# Nanobody side chains at an acidic helical surface

The site on this bacterial YdhG-like domain-containing protein posed a mixed chemical problem: helical aspartates and glutamates lay beside nonpolar side chains. A binder had to cover the greasy parts without leaving carboxylates buried and unpaired. All structures and binding outcomes here were computer predictions, not measurements.

Target: MDVLVKNKVDLYPREAVSVLIQIRQAIYDIADEYQLGNVEETLKWGQPSYLVKGGSTVRFDWNPDFPERCFVFFHCQTKLVETFREVYGDQLEYQGKRAIVLRIKAPFPSVQLTHCLSLALRYHSLKQLPLLGC

Starting nanobody: EVQLQASGGGLVQAGGSLRLSCAASRSISIFLRMGWYRQAPGKQRELVASIGVTGRTKYPDSVKGRFAISRDNAENTVYLQMNSLKPEDTAVYYCNTRNFNRRQFWGQGTQVTVSS

Predicted structure:
């Protein structure tokens, strides 16, 4: 884990750390399956951030103002979140055009979220397809 | 919630073949990887084949060259072709998704018994 990311994550409650670790594992598993190359893990705007060549940045946030939930942010100018809404509807929770919302004590939506993360990490190869190829 | 049903087991003589099927209750195209696992009495469950959404397959050395995993997205089914079976392949065989957390729910498996 990147040193700056680790330092930030050390400030999270245990439940939020668990959510981040599952997201992080999914990102590395996706990069391996699709042979996307090196995952760049950095801290952007105080948030753990993940990018591969040809993808769109995925960011994670937990903050004390909303202690019971985590956010997975996507670039607002992409069609990622609008595509997720169309494919998954109320199976996921969203915030505007920029985030999936995860409740830290709810079951982790592993299948749905891993699929969404794969669309983000492959974004530029998919962006011209209807519903990102879904 | 996704349900996975393994079937196709049975009794077979050493050197024989079996084909296992894993039918899913929903589209398998959304799973990053799926796999076949086996558990013999007194042993830990072990992976014997996996296949990713891209079609990439992985096998441990104990079955490499004898077992072949495949997927059919139109039928929502993953298959395990088992050839040149040995008595040590005797186990309950399970299918499951590989890319998800430790909360994996293991449904009923299918018994494979290989006699000498």
């Amino acid at each position: 884990m990147d040193v700056l990311v680790k330092n930030k994550v050390d400030l999270y409650p245990r439940e939020a750390v668990s959510v981040l670790i599952q997201i992080r594992q999914a990102i590395y598993d996706i990069a391996d399956e699709y042979q996307l190359g090196n995952v760049e893990e950095t801290l952007k705007w105080g948030q753990p951030s993940y990018l591969v060549k040809g993808g769109s940045t995925v960011r994670f946030d937990w903050n004390p103002d909303f202690p019971e939930r985590c956010f997975v942010f996507f670039h607002c100018q992409t069609k990622l979140v609008e595509t997720f809404r169309e494919v998954y509807g109320d199976q996921l929770e969203y915030q505007g055009k920029r985030a999936i919302v995860l409740r830290i004590k709810a079951p982790f939506p592993s299948v749905q979220l891993t699929h969404c993360l794969s669309l983000a990490l492959r974004y530029h190869s998919l962006k011209q397809l209807p519903l990102l190829g879904c | 919630e996704v349900q996975l049903q393994a079937s196709g087991g049975g009794l077979v003589q050493a050197g024989g073949s079996l084909r296992l099927s894993c039918a899913a209750s929903r589209s398998i195209s959304i799973f990053l990887r799926m796999g076949w696992y086996r558990q013999a009495p007194g042993k830990q469950r072990e992976l014997v084949a996996s296949i990713g959404v891209t079609g990439r397959t992985k096998y441990p050395d104990s079955v490499k060259g004898r077992f072949a995993i495949s997927r059919d997205n139109a039928e929502n089914t993953v298959y395990l072709q088992m050839n040149s079976l040995k008595p040590e392949d005797t186990a309950v065989y399970y299918c499951n998704t590989r890319n998800f957390n430790r909360r994996q729910f293991w449904g009923q498996g299918t018994q494979v018994t290989v006699s000498s």

Numbering ran sequentially along each chain, without an antibody scheme. Residues belong to the nanobody unless marked as the target's. Each mutant was made from, and compared with, the running best, initially the starting nanobody.

## 1. p.Ile30His/p.Leu32Ile/p.Arg33Leu/p.Phe100Tyr

Ile30 (CDR1) and Phe100 (CDR3) touched target Val111. Leu32 lay against target Asp29, Ile30, Glu33, Tyr34 and Thr114, and Arg33 formed a salt bridge with target Glu33. As a result of these changes, predicted affinity fell sharply. No reliable pose emerged, perhaps because leucine could not pair with the carboxylate.

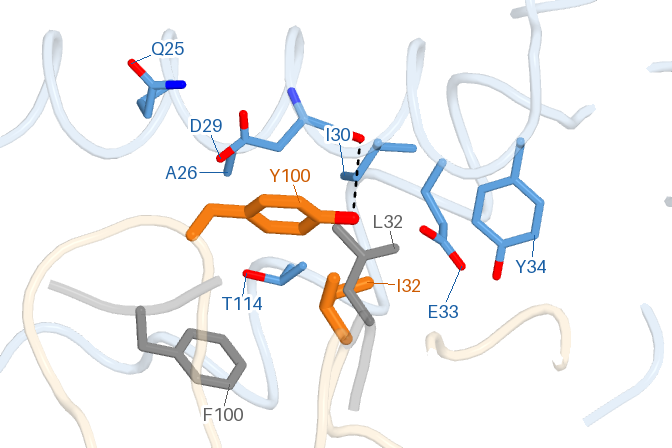
p.Phe100Tyr/p.Leu32Ile near target Asp29, Ile30 and Glu33, with old side chains gray, new ones orange and target residues blue. The close-ups each come from a single predicted structure, whose polar contacts are dashed; only those that persist from model to model count as bonds in the text.

## 2. p.Phe31Ile/p.Val53Glu/p.Phe100Lys

Both phenylalanines touched target Val111, while Val53 (CDR2) rested on target Glu33 and Tyr34. For modelled binding, the combination was highly detrimental. The placement became uncertain; a new acid beside target Glu33 may have been repelled.

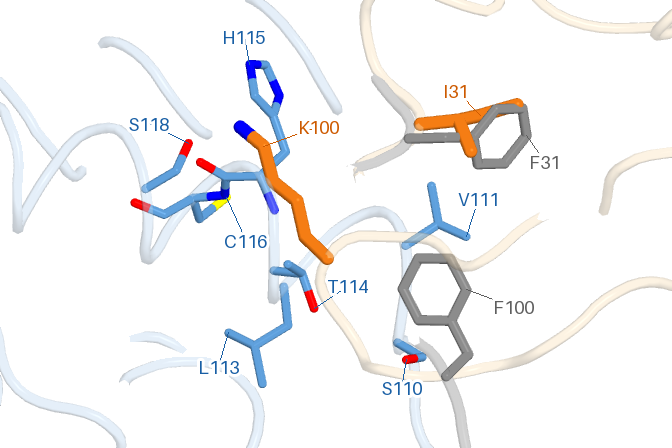
p.Phe100Lys/p.Phe31Ile overlaid on the earlier pose, near target Ser110 and Val111.

## 3. p.Gly55Asp/p.Asn99Glu/p.Phe100Thr

Gly55 grazed target Glu33, Asn99 grazed target Asp29, Ser110 and Thr114, and Phe100 rested on target Ser110 and Val111. The prediction was that these changes strengthened binding, and the mutant became the running best.

Glu99 packed against target Ser110, Val111 and Thr114, and its backbone hydrogen-bonded to that serine. Thr100 made no lasting contact, and Asp55 remained peripheral. Arg98 now leaned on target Asp29, with which Arg102 gained a salt bridge. CDR3 had plausibly settled into a better fit, though no single change could be credited.

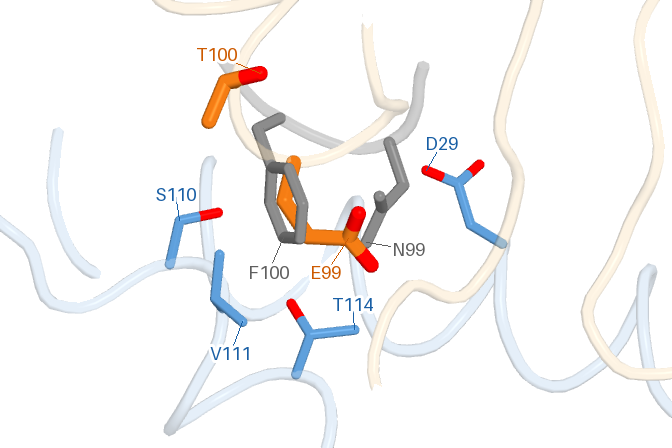
p.Asn99Glu/p.Phe100Thr near target Ser110, Val111 and Thr114.

## 4. p.Leu32Ile/p.Arg33Phe/p.Val53Tyr

Leu32, Arg33 and Val53 all met target Glu33. Under this mutant, the modelled interaction was strongly disfavoured. No dependable pose remained, possibly because two aromatic rings crowded an acid deprived of its partner.

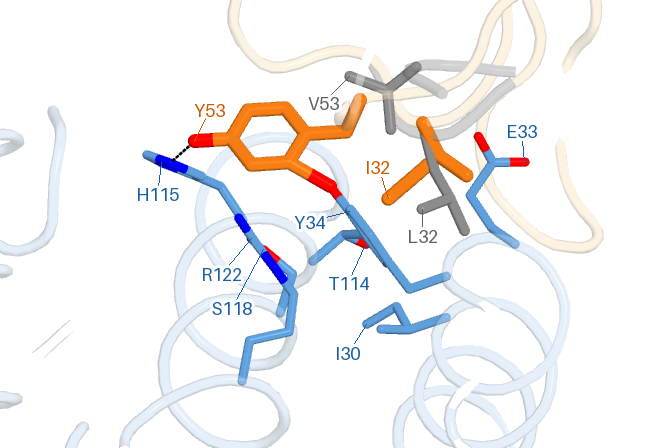
p.Leu32Ile/p.Val53Tyr near target Ile30, Glu33 and Tyr34.

## 5. p.Gly52Ser/p.Glu99Asp/p.Arg102Leu

Gly52 skimmed target Glu33, Glu99 lay on target Ser110 and Val111, and Arg102 touched target Gln25 and paired with target Asp29. For this mutant, computed binding strength shrank greatly. The docking was unresolved; aspartate, one methylene shorter, may have lacked glutamate's reach.

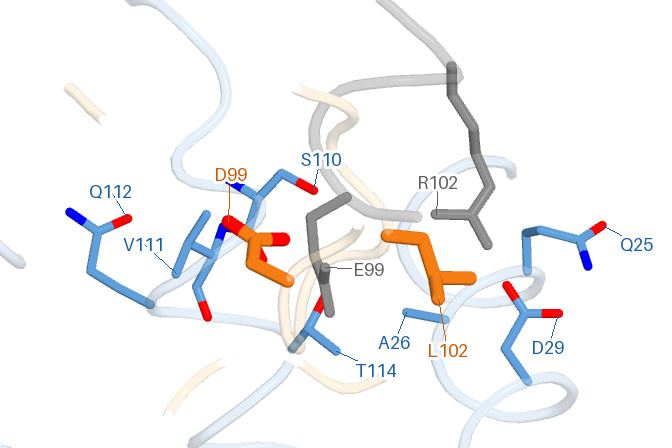
p.Arg102Leu/p.Glu99Asp overlaid on the earlier pose, near target Asp29 and Ser110.

## 6. p.Arg26Phe/p.Arg33Gln/p.Arg102Lys

Arg26 had no stable contact, whereas Arg33 and Arg102 paired with target Glu33 and Asp29, respectively. With these changes, predicted affinity dropped steeply and the pose became doubtful. Neutral glutamine was probably a poor substitute in the Arg33 ion pair.

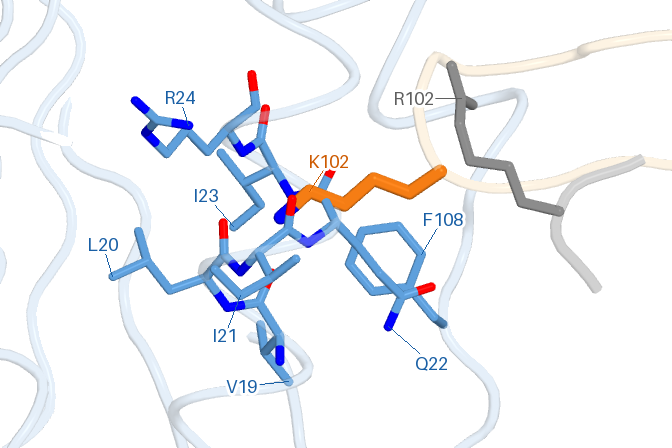
p.Arg102Lys overlaid on the earlier pose, near target Gln22 and Phe108.

## 7. p.Thr54Val/p.Lys58Ile/p.Arg102Asn/p.Arg103Pro

Thr54 hydrogen-bonded to target Glu33, and Arg103 to the backbone of target Phe108. Lys58 and Arg102 paired with target Asp32 and Asp29, respectively. The set was very detrimental to predicted binding. No trustworthy complex formed, perhaps because so many polar partners vanished together, including the threonine hydroxyl.

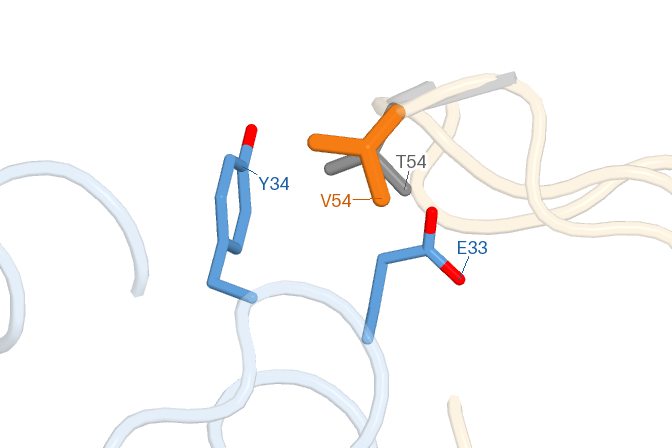
p.Thr54Val overlaid on the earlier pose, near target Glu33 and Tyr34.

## 8. p.Phe31Lys/p.Glu99Arg/p.Arg102Ile

Phe31 and Glu99 shared target Val111, and Arg102 bridged to target Asp29. The expectation from modelling was that these changes greatly weakened binding. The orientation was uncertain; two positive charges may have suited the valine patch poorly.

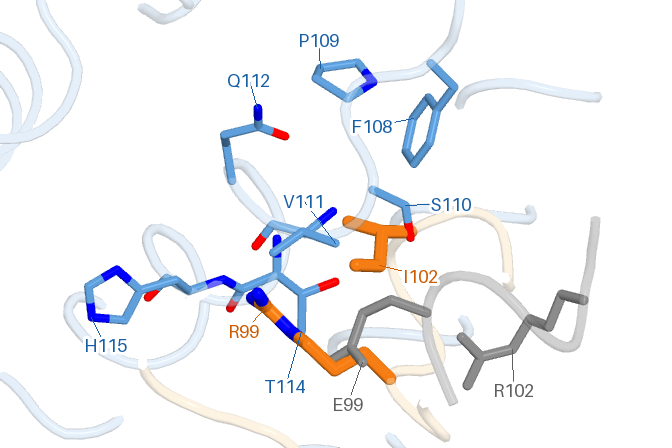
p.Glu99Arg/p.Arg102Ile overlaid on the earlier pose, near target Ser110 and Val111.

## 9. p.Ser29Leu/p.Thr54Phe/p.Glu99Asn/p.Arg103Glu

Ser29 made no persistent contact, and Thr54 met target Glu33 and Tyr34. Glu99 and Arg103 hydrogen-bonded to target Ser110 and Phe108, respectively. Under this mutant, computed association was heavily disfavoured, with no settled pose. A bulky ring replacing the Thr54 hydroxyl was one plausible cause.

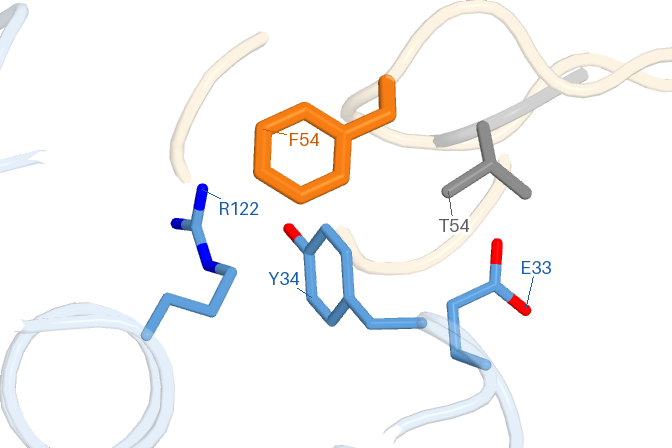
p.Thr54Phe near target Glu33 and Tyr34.

## 10. p.Phe31Pro/p.Asp55Asn/p.Lys58Arg

Phe31 covered target Val111, Asp55 brushed target Glu33, and Lys58 paired with target Asp32. For this mutant, predicted binding strength shrank drastically. No credible placement was found. Arginine kept the charge, so suspicion fell more on proline distorting CDR1.

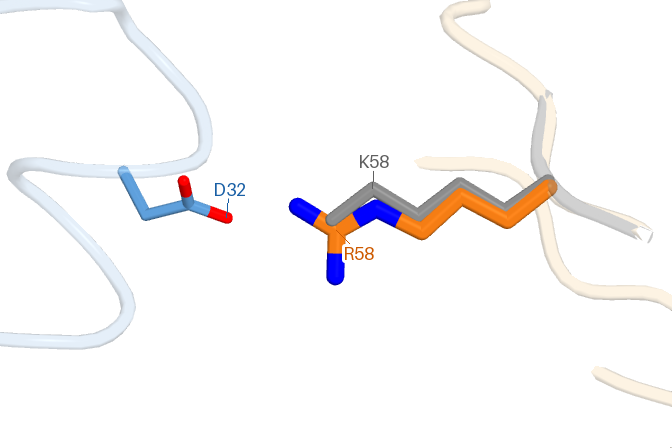
p.Lys58Arg overlaid on the earlier pose, near target Asp32.

## 11. p.Phe31Leu/p.Gly52Arg/p.Thr54Asn

Phe31 touched target Val111, while Gly52 skirted target Glu33 and Thr54 hydrogen-bonded to it. As a result of the changes, modelled affinity plunged. The pose was indeterminate; arginine may not have fitted in glycine's space.

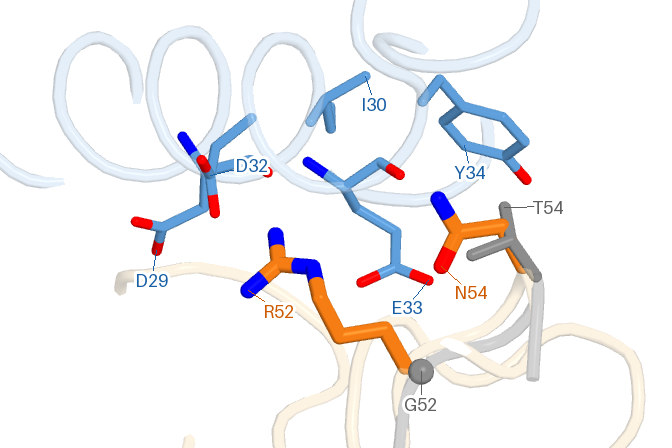
p.Thr54Asn/p.Gly52Arg overlaid on the earlier pose, near target Glu33 and Tyr34.

## 12. p.Arg33Asn/p.Gly52Tyr/p.Arg56Ser

Arg33 paired with target Glu33, with Gly52 nearby. Arg56 hydrogen-bonded to the backbone of target Asp32 and Glu33 and rested on target Gln35. For predicted binding, the trio was severely detrimental.

The nanobody moved elsewhere: Asn33 hydrogen-bonded to target Arg14 and Ser56 to target Asp10, while Tyr52 grazed both and target Val17. Losing two arginines probably loosened its hold on the acidic helix.

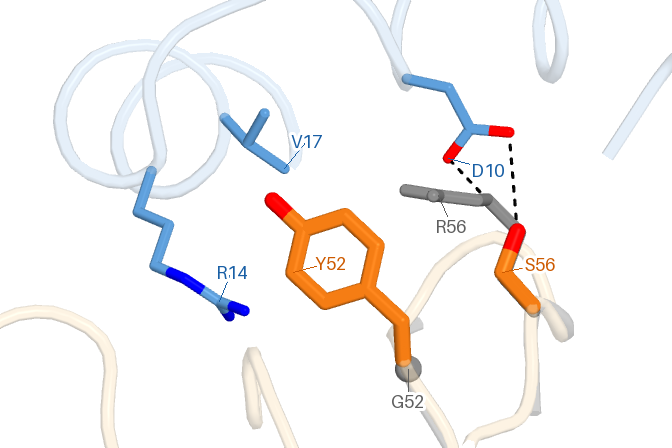
p.Arg56Ser/p.Gly52Tyr near target Asp10, Arg14 and Val17, with the old binder overlaid on the mutant's pose.

## 13. p.Val53Phe/p.Arg56Asn/p.Arg103Leu

Val53 sat on target Glu33 and Tyr34, and both arginines hydrogen-bonded to target backbone. The prediction was that these changes weakened binding considerably. No clear pose survived, possibly because phenylalanine was too large and the other replacements could not supply those bonds.

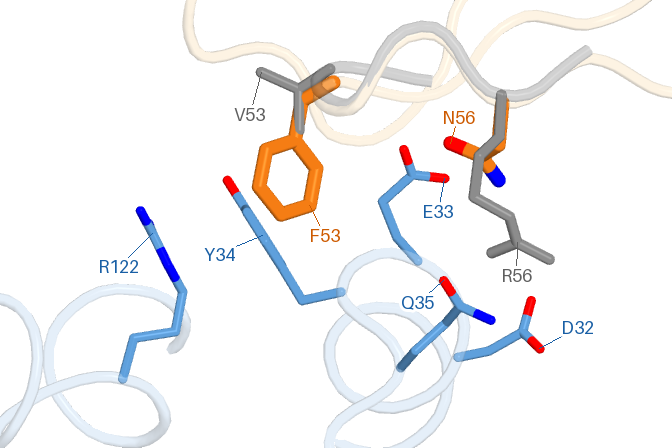
p.Val53Phe/p.Arg56Asn overlaid on the earlier pose, near target Glu33, Tyr34 and Gln35.

## 14. p.Arg56Thr/p.Arg98Lys/p.Glu99Thr/p.Arg102Tyr

Arg56 touched target Gln35 and nearby backbone, Arg98 and Arg102 both paired with target Asp29, and Glu99 lay on target Ser110 and Val111. Under this mutant, the predicted interaction was deeply disfavoured and its geometry unreliable. A lone lysine may have held target Asp29 less well than arginine's broad guanidinium group.

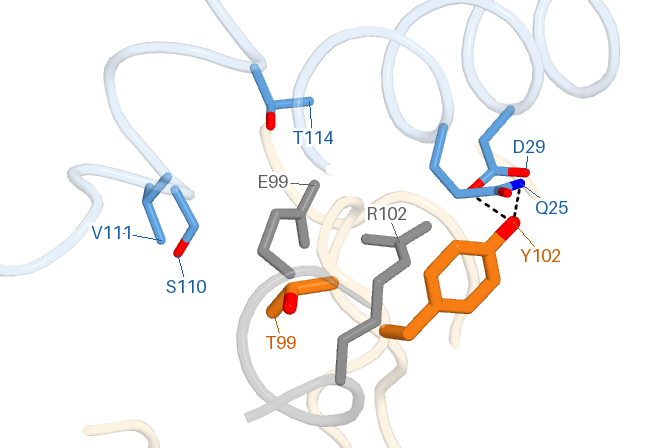
p.Arg102Tyr/p.Glu99Thr near target Gln25, Asp29 and Ser110.

## 15. p.Thr100Phe/p.Asn101Gln/p.Arg102Ile/p.Arg103Glu

Thr100 and Asn101 had no regular contacts. Arg102 met target Gln25 and Asp29, and Arg103 bonded to the backbone of target Phe108. For this mutant, predicted binding strength grew, making it the running best.

Ile102 packed on target Gln22, Glu103 hydrogen-bonded to the backbone of target Ser110, and Phe100 and Gln101 stayed clear. Arg98 added packing on target Ala26 and a hydrogen bond to target Thr114. Leu32 lost target Tyr34, while Glu99 lost target Thr114 and its bond to target Ser110.

Arg98 apparently sufficed for target Asp29. Ile102 and Glu103 had appeared separately in mutants 8 and 9, so their value likely depended on the accompanying changes.

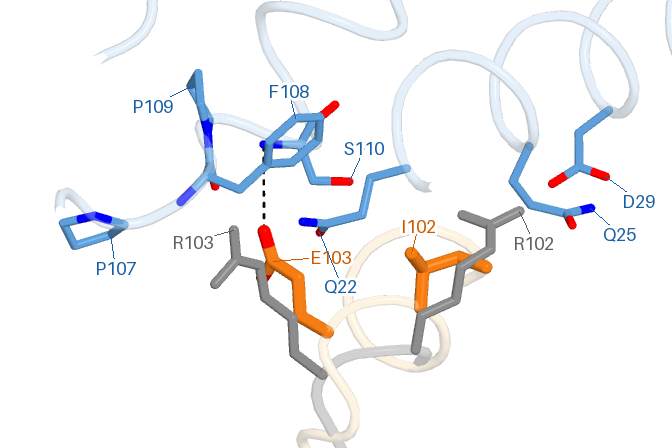
p.Arg103Glu/p.Arg102Ile near target Gln22, Phe108 and Ser110.

## 16. p.Ile30Met/p.Arg33Glu/p.Thr54Val

Ile30 touched target Val111, while Arg33 and Thr54 both bonded to target Glu33. With these changes, computed affinity fell heavily, leaving no convincing pose. Charge reversal probably set acid against acid just as the supporting hydroxyl disappeared.

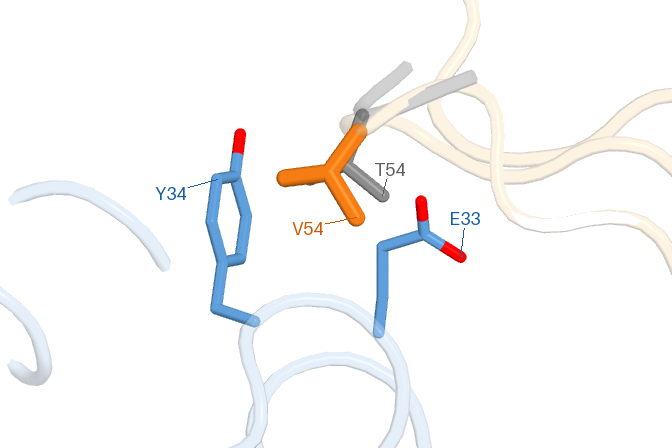
p.Thr54Val overlaid on the earlier pose, near target Glu33 and Tyr34.

## 17. p.Asp55Gly/p.Glu99Asp/p.Gln101Asn/p.Ile102Leu

Asp55 brushed target Glu33, Glu99 packed on target Ser110 and Val111, Gln101 was free, and Ile102 touched target Gln22. For modelled binding, the set was highly detrimental.

Gly55 stayed marginal, Asp99 only grazed target Val111 and Thr114, and Leu102 lost contact. Asn101 reached target Ser110 and Phe100 reached target Ala26, but Arg98 lost both target Ala26 and its salt bridge to target Asp29. Seemingly conservative changes had probably shifted the whole loop.

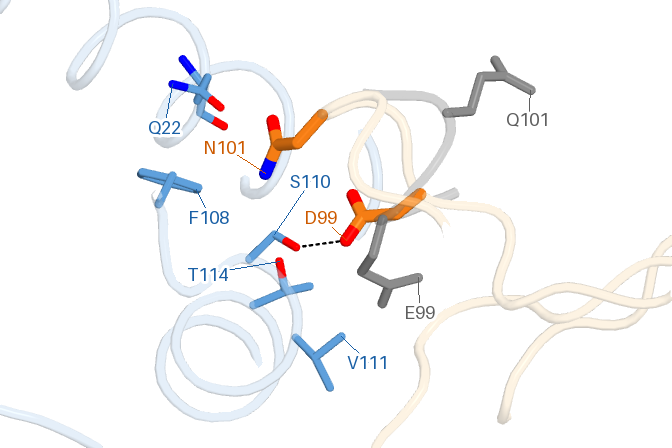
p.Glu99Asp/p.Gln101Asn near target Ser110, Val111 and Thr114.

## What the predictions favored

Mutant 15 was best overall, with a confidently modelled interface and far stronger predicted binding than the start. It carried p.Gly55Asp/p.Asn99Glu/p.Asn101Gln/p.Arg102Ile/p.Arg103Glu, with Phe100 restored.

Final nanobody: EVQLQASGGGLVQAGGSLRLSCAASRSISIFLRMGWYRQAPGKQRELVASIGVTDRTKYPDSVKGRFAISRDNAENTVYLQMNSLKPEDTAVYYCNTREFQIEQFWGQGTQVTVSS

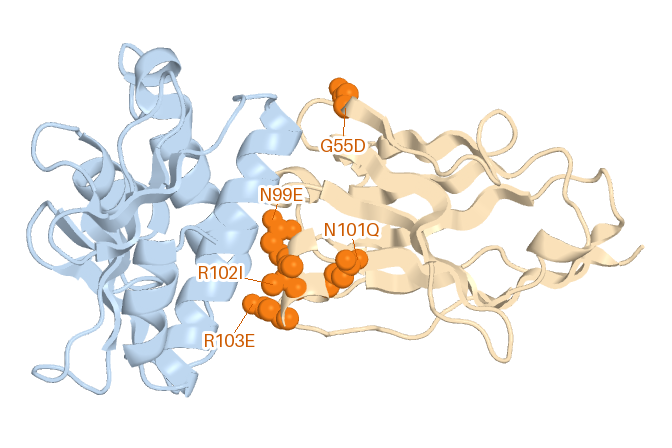
The final complex, with the target pale blue, the binder pale orange and side chains differing from the start as orange spheres.

Because changes always came in groups, individual preferences remained inferences. The predictions favored a positive partner for each of three target acids: Arg98 for Asp29, Lys58 for Asp32 and Arg33 for Glu33. Compact Val53 and hydroxyl-bearing Thr54 fitted against target Glu33 and Tyr34, with Arg56 beside target Gln35.

They also favored nonpolar Ile30 and Phe31 over target Val111, and Leu32 against target Ile30 and Thr114. In CDR3, glutamates at 99 and 103 suited the surface around target Ser110, and Ile102 rested on target Gln22.

The combinations to avoid, by these predictions, removed the charge of Arg33 or reversed it, replaced Phe31 or Thr54, enlarged Gly52 or Val53, or shortened Glu99.